# Reshaping a minibinder against a HicA family toxin

The target is a HicA family toxin from a type II toxin-antitoxin system of Actinomycetes. The site centered on a target loop leading into a helix, with a nonpolar patch flanked by an acidic residue on one side and basic residues on the other.

Target sequence: MPNFPACRGRELLAAVKRLGYTVTRQSGSHRTMEAPGRPRLLFSFHDNAEVPPGLVRKVLVRDIGLDVDTALDILKG

Starting binder, a 74-residue minibinder: DEEIDEILEEVQENNEELSEEDLEKVKKLVRRIRRKLGGKLAVEMYYYIYYYYQKYRNNVGKAERKSLDVFKNW

All structures and outcomes here came from a model's predictions, and none was measured in a lab. Each variant was compared with the parent sequence, meaning the best design up to that point.

## The basic edge and the central tyrosines

Glu13Leu replaced a glutamate in the binder's first helix that formed a salt bridge with target Arg62. In silico, affinity was on par with the parent sequence, which was kept. Leucine only grazed target Arg57 and Arg62, binder Glu10 lost its hold on Arg62, and binder Asn14 gained contact with target Lys58. Those salt bridges apparently added little on balance.

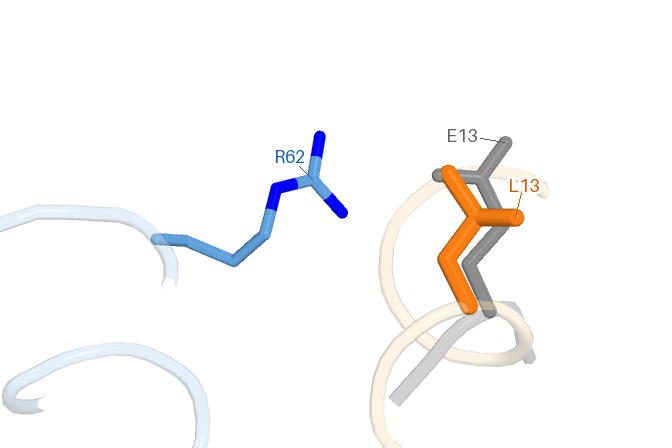
Glu13Leu beside target Arg62, with the old side chain gray, the new one orange and target residues blue. These views use one predicted model apiece and draw its polar contacts as dashes; the text counts only contacts that most of the models share.

Tyr47Leu and Trp74Thr came together. Tyr47, in the third helix, had rested on target Gly54, Leu55 and Lys58, while Trp74 brushed target Ser29 and His30. The prediction flagged a large affinity loss. Leu47 no longer reached target Lys58, Thr74 made only glancing contacts, and binder Glu44 left target Leu55. The missing ring at 47 may have mattered, but the changes were not separated.

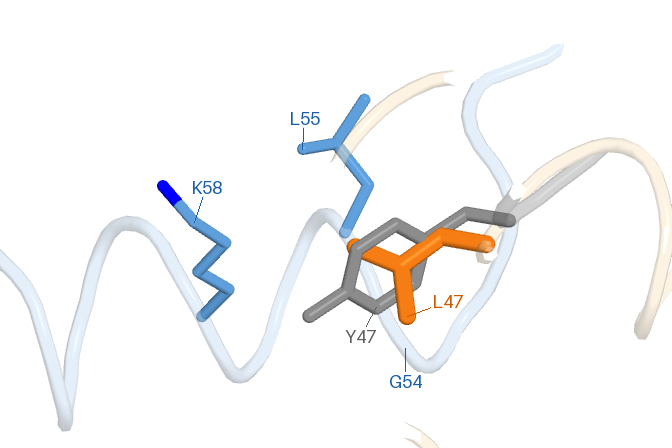
Tyr47Leu with target Gly54, Leu55 and Lys58.

Next came Glu13Met, Tyr48Met and Tyr51Lys. Glu13 had paired with target Arg62. Tyr48 had covered target Phe45, Pro52 and Leu55 and hydrogen-bonded to the backbone of target Glu50, while Tyr51 bonded to Glu50 and lay against it, Pro52 and Pro53. The variant was predicted to be a much looser binder. It could not be placed reliably, perhaps because two central rings had gone at once.

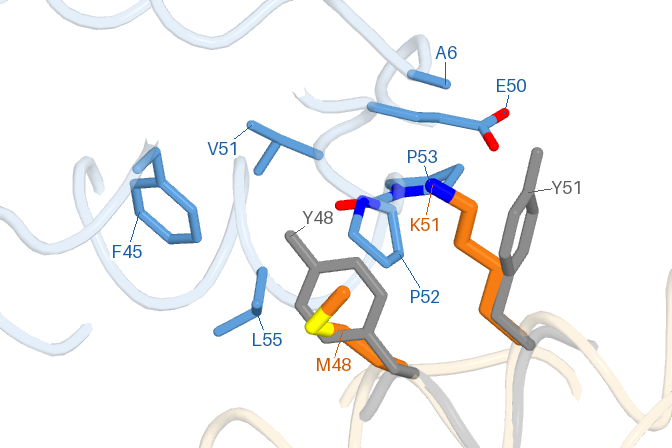
Tyr48Met and Tyr51Lys, overlaid on the earlier pose, near target Phe45, Glu50, Pro52, Pro53 and Leu55.

Tyr48Ile changed just the ring covering target Phe45, Pro52 and Leu55. Computed affinity declined. Isoleucine retained only Pro52, the hydrogen bond disappeared, and binder Asn14 slipped off target Gly54. A short, branched side chain probably could not span the patch.

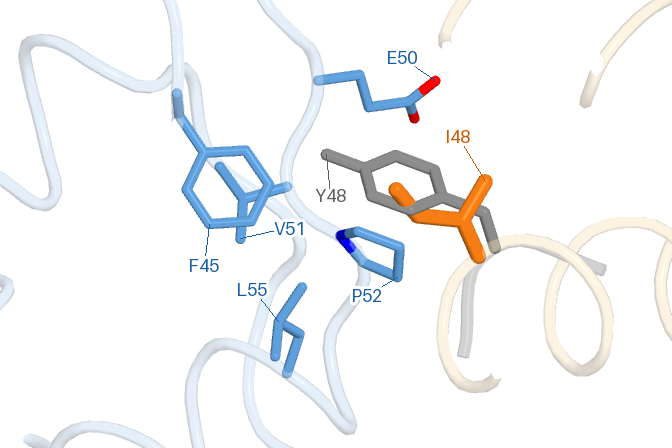
Tyr48Ile with target Phe45, Glu50, Pro52 and Leu55.

## The end of the first helix and the periphery

Asn14Asp and Asn15Asp altered neighbors where the binder's first helix ends. Asn14 had touched target Gly54 and Arg57, and Asn15 had skimmed Gly54. The model flagged a possible affinity gain, and this variant became the parent sequence. Asp14 kept its contacts and added salt bridges to target Arg57 and Arg62, while Asp15 settled against Gly54. Negative charge plausibly suited this basic edge, though neither change was tested alone.

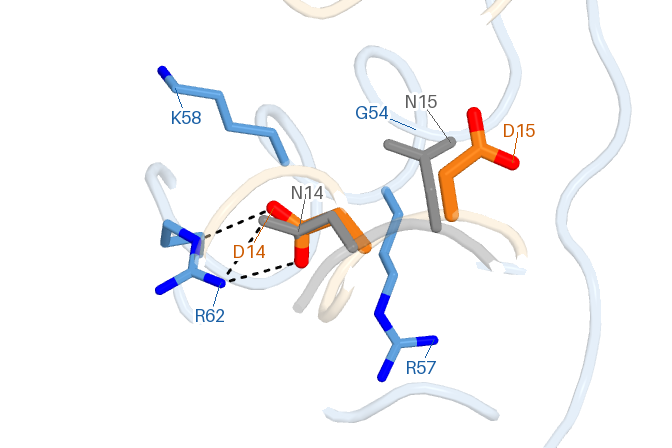
Asn14Asp and Asn15Asp facing target Gly54, Arg57, Lys58 and Arg62.

Asp14Glu lengthened the acid that bridged target Arg57 and Arg62. It was expected to make the binder looser. Glutamate made the same contacts, so they did not explain the decline, although a more flexible side chain may cost more to hold still.

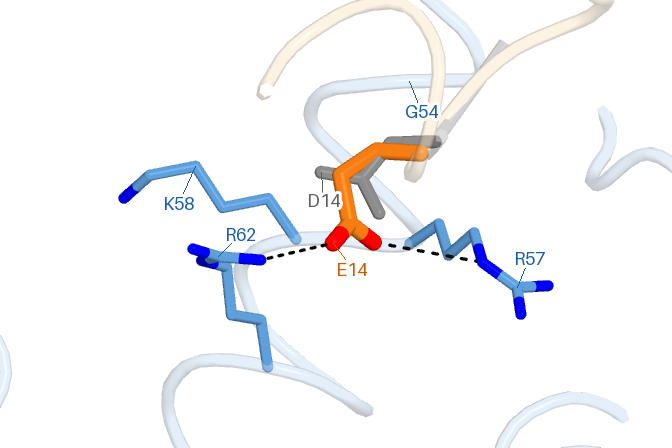
Asp14Glu with target Gly54, Arg57, Lys58 and Arg62.

Gln54Arg changed a third-helix residue with no lasting target contact. Modelled affinity matched the parent sequence, which stayed in place. Arginine merely brushed target Pro53, presumably too lightly to matter.

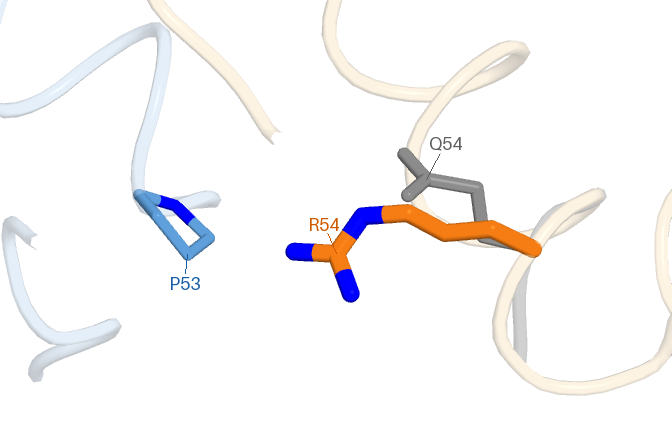
Gln54Arg near target Pro53.

Asp5Glu, Asp14Glu and Glu44Gln were then combined. Asp5 had been clear of the target, Asp14 had bridged target Arg57 and Arg62, and Glu44 had leaned on target Leu55. The prediction flagged a possible affinity loss. Glu5 stayed clear, Glu14 kept the bridges, and Gln44 added a hydrogen bond to target Ser44 and contact with target Phe45. Asp14Glu, already unfavorable alone, could have accounted for the decline.

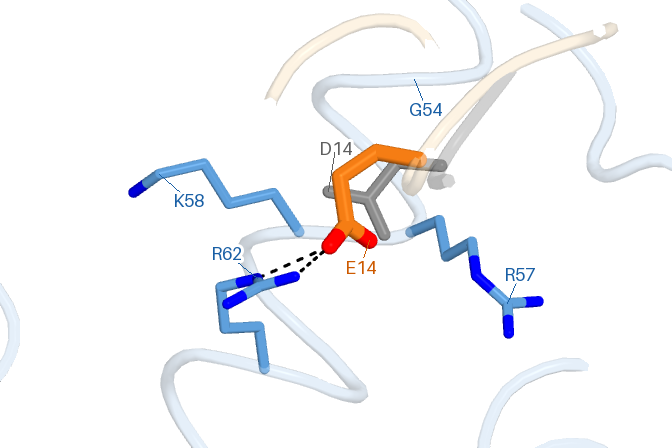
Asp14Glu in the combined variant, with target Gly54, Arg57, Lys58 and Arg62.

Lys62Leu lay in the binder's fourth helix, where lysine had no steady contact with the target. The binder was predicted to be neither tighter nor looser, and the change was not kept. Leucine also remained outside the interface.

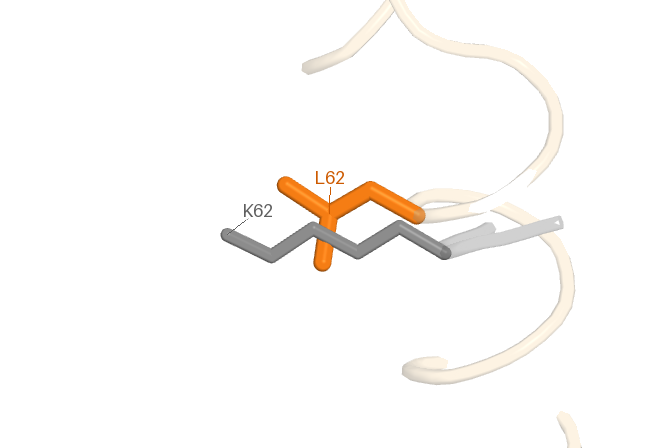
Lys62Leu, with no target residue close enough to draw.

## The third helix and the first helix's flank

Glu44Ile replaced the glutamate resting on target Leu55. In silico, affinity fell steeply. Isoleucine scarcely touched target Ser44 and Leu55, and binder Asp15 left target Gly54, although binder Val43 and Trp74 picked up target Lys58 and Ser44, respectively. Since glutamate and glutamine had both reached Leu55, the position may need a longer, polar side chain.

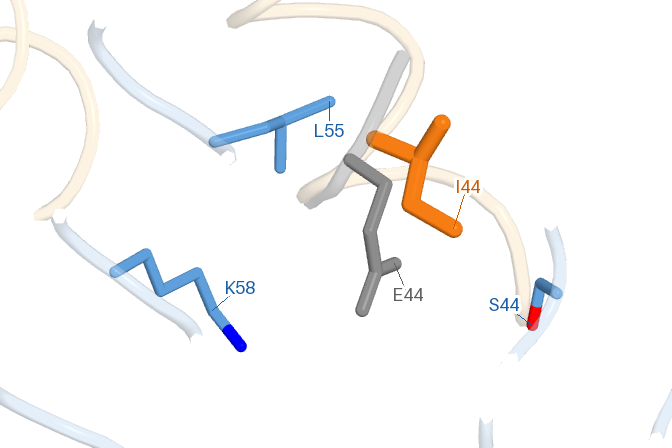
Glu44Ile with target Ser44, Leu55 and Lys58.

Tyr48Phe removed the hydroxyl from a residue that bonded to the backbone of target Glu50 and covered target Pro52 and Leu55. The model flagged little change in affinity, so tyrosine stayed. Phenylalanine lay against target Phe45, Val51, Pro52 and Leu55. Elsewhere, binder Tyr52 lost its hydrogen bond to Glu50, while binder Asn73 and Trp74 met target His46 and Ser44. Alongside Tyr48Ile, this suggested that the ring mattered more than the hydroxyl.

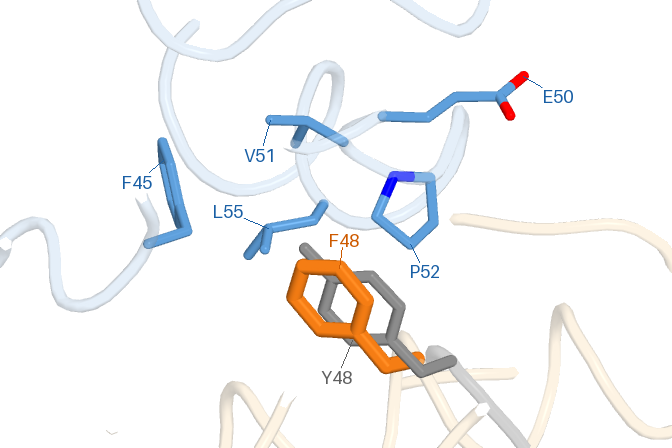
Tyr48Phe with target Phe45, Glu50, Val51, Pro52 and Leu55.

Tyr47Trp, Tyr48Lys and Lys55Arg altered both tyrosines touching target Leu55 and the lysine paired with target Glu50. Together they were expected to loosen binding greatly. No dependable pose emerged. A charge on the nonpolar patch was a plausible cause, though the other changes could have contributed.

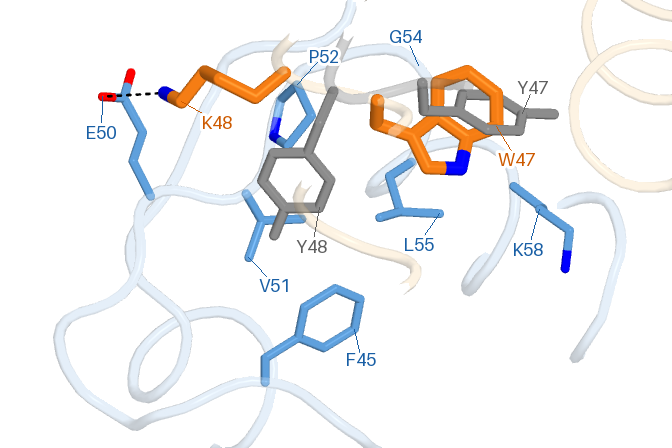
Tyr47Trp and Tyr48Lys near target Phe45, Pro52, Gly54, Leu55 and Lys58.

Glu10Ser, Glu13Tyr and Asn73Phe followed. Glu10 had grazed target Arg62, Glu13 had paired with it, and Asn73 had brushed target His46. Computed affinity dropped far below the parent sequence's. The model found no convincing placement, and the loss of these modest contacts did not readily explain why.

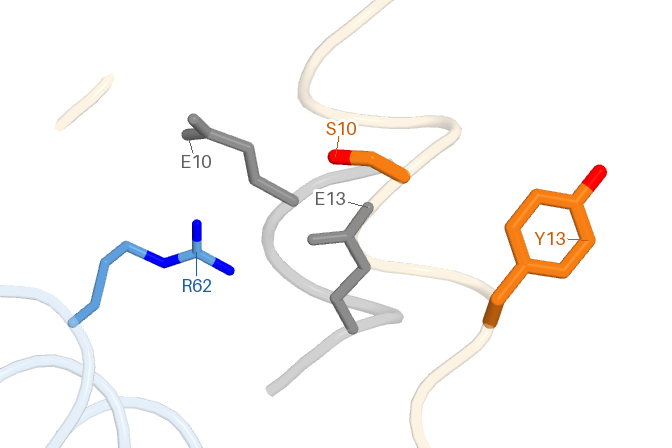
Glu13Tyr and Glu10Ser, overlaid on the earlier pose, beside target Arg62.

Glu10Gln, Lys55Gly and Arg57Lys changed the glutamate grazing target Arg62, the lysine paired with target Glu50, and a binder loop residue away from the interface. The prediction flagged a large affinity loss. None of the new residues held a contact and the pose shifted, with binder Asp14 and Asp15 leaving target Gly54 and binder Glu44 leaving target Leu55, despite some new contacts. Glycine removed a salt bridge and may have weakened the helix, but its effect was not isolated.

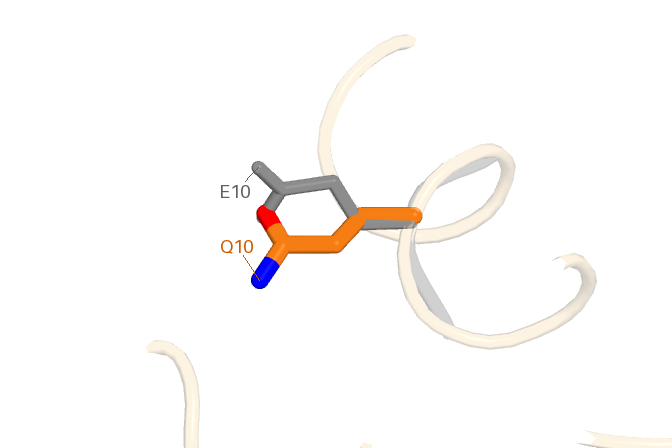
Glu10Gln, with the old binder overlaid on the new pose and no target residue close enough to draw.

Tyr47Ile replaced the ring lying across target Gly54, Leu55 and Lys58. It was predicted to give a looser binder. Isoleucine kept those partners and added target Pro52, and the binder's tail gained contacts, but binder Asp14 and Asp15 both left Gly54. As with leucine, an aliphatic side chain may have fitted this surface less well than a flat ring.

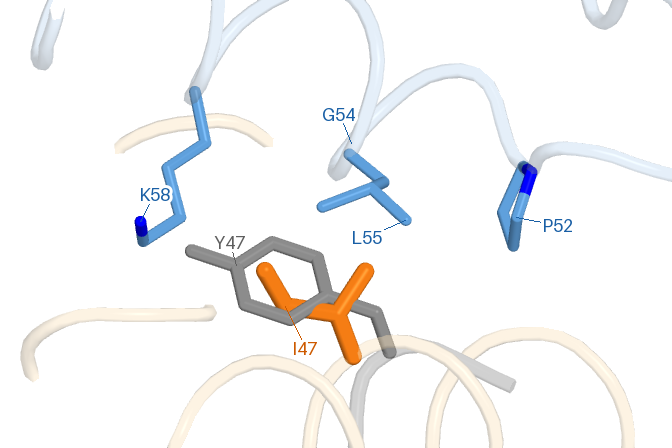
Tyr47Ile with target Pro52, Gly54, Leu55 and Lys58.

## The charged borders of the site

Asp14Glu was paired with Tyr51Arg. Asp14 had bridged target Arg57 and Arg62, and Tyr51 had bonded to target Glu50 while covering target Pro52 and Pro53. Modelled affinity declined sharply. Glu14 kept its bridges, and Arg51 formed one with Glu50 while still touching both prolines. The drop exceeded that of Asp14Glu alone, suggesting that a salt bridge could not replace the ring's fit against the prolines.

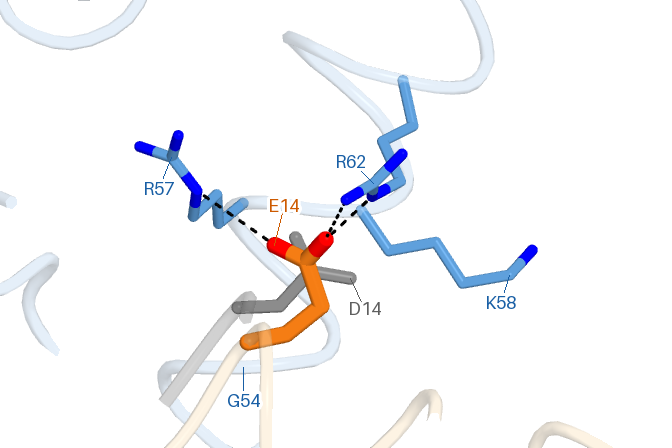
Asp14Glu, from the variant also carrying Tyr51Arg, with target Gly54, Arg57, Lys58 and Arg62.

Glu10Gln, on its own, neutralized the glutamate grazing target Arg62. The model flagged a possible affinity gain, and the change entered the parent sequence. Glutamine packed against Arg62. With binder Glu13, Asp14 and Asp15 nearby, a neutral amide may have eased the crowding of negative charges.

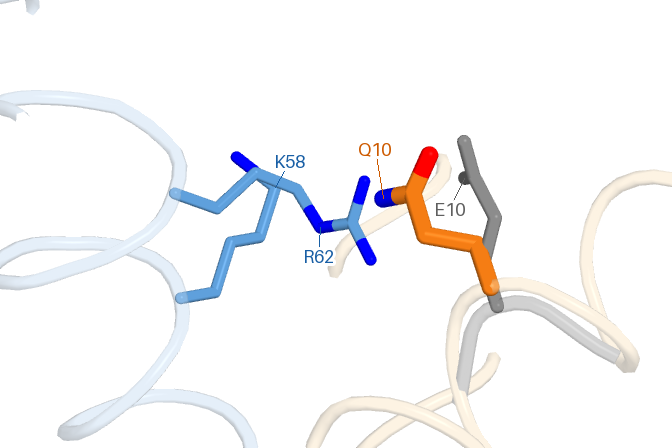
Glu10Gln beside target Lys58 and Arg62.

Met45Gln, Tyr52His and Lys62Leu were made together. Only Tyr52 had engaged the target, through a hydrogen bond to target Glu50. The variant was predicted to be a tighter binder and became the parent sequence. None of the new residues made steady contact, but binder Tyr48 regained target Phe45. The benefit may have been indirect, and no single change could be credited, although Lys62Leu alone had earlier been neutral.

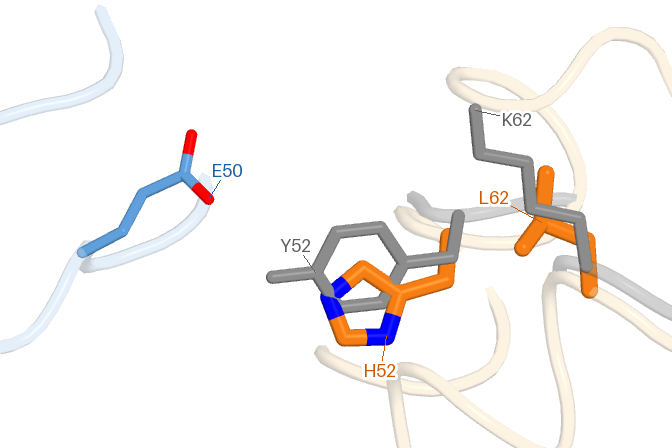
Tyr52His and Lys62Leu, with target Glu50.

## What the site asks of a binder

The best design carried Glu10Gln, Asn14Asp, Asn15Asp, Met45Gln, Tyr52His and Lys62Leu. Its predicted binding was far better than the starting design's, and its interface was modelled with confidence.

Final sequence: DEEIDEILEQVQEDDEELSEEDLEKVKKLVRRIRRKLGGKLAVEQYYYIYYHYQKYRNNVGLAERKSLDVFKNW

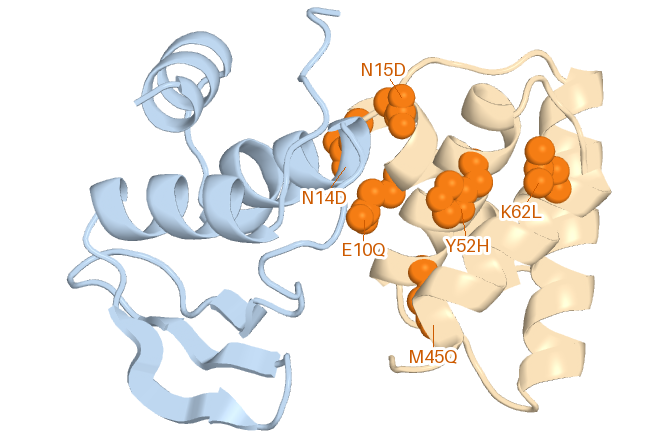
The final complex, with the target pale blue, the binder pale orange and the changed side chains as orange spheres.

The predictions favored aromatic rings at binder positions 47, 48 and 51, covering target Phe45 and the stretch from Pro52 to Leu55. Phenylalanine served about as well as tyrosine at 48. Every variant with an aliphatic or charged residue at one of these positions fared worse, though many also carried other changes.

At the target's basic edge, the predictions favored aspartates at binder positions 14 and 15 and a neutral glutamine at 10, while position 13 tolerated leucine. In the final model, binder Glu44 paired with target Lys58 and binder Lys55 with target Glu50, whereas the hydrogen bond from binder position 52 appeared dispensable. They argued against lengthening Asp14, placing isoleucine at 44, or trading a central ring for an extra salt bridge.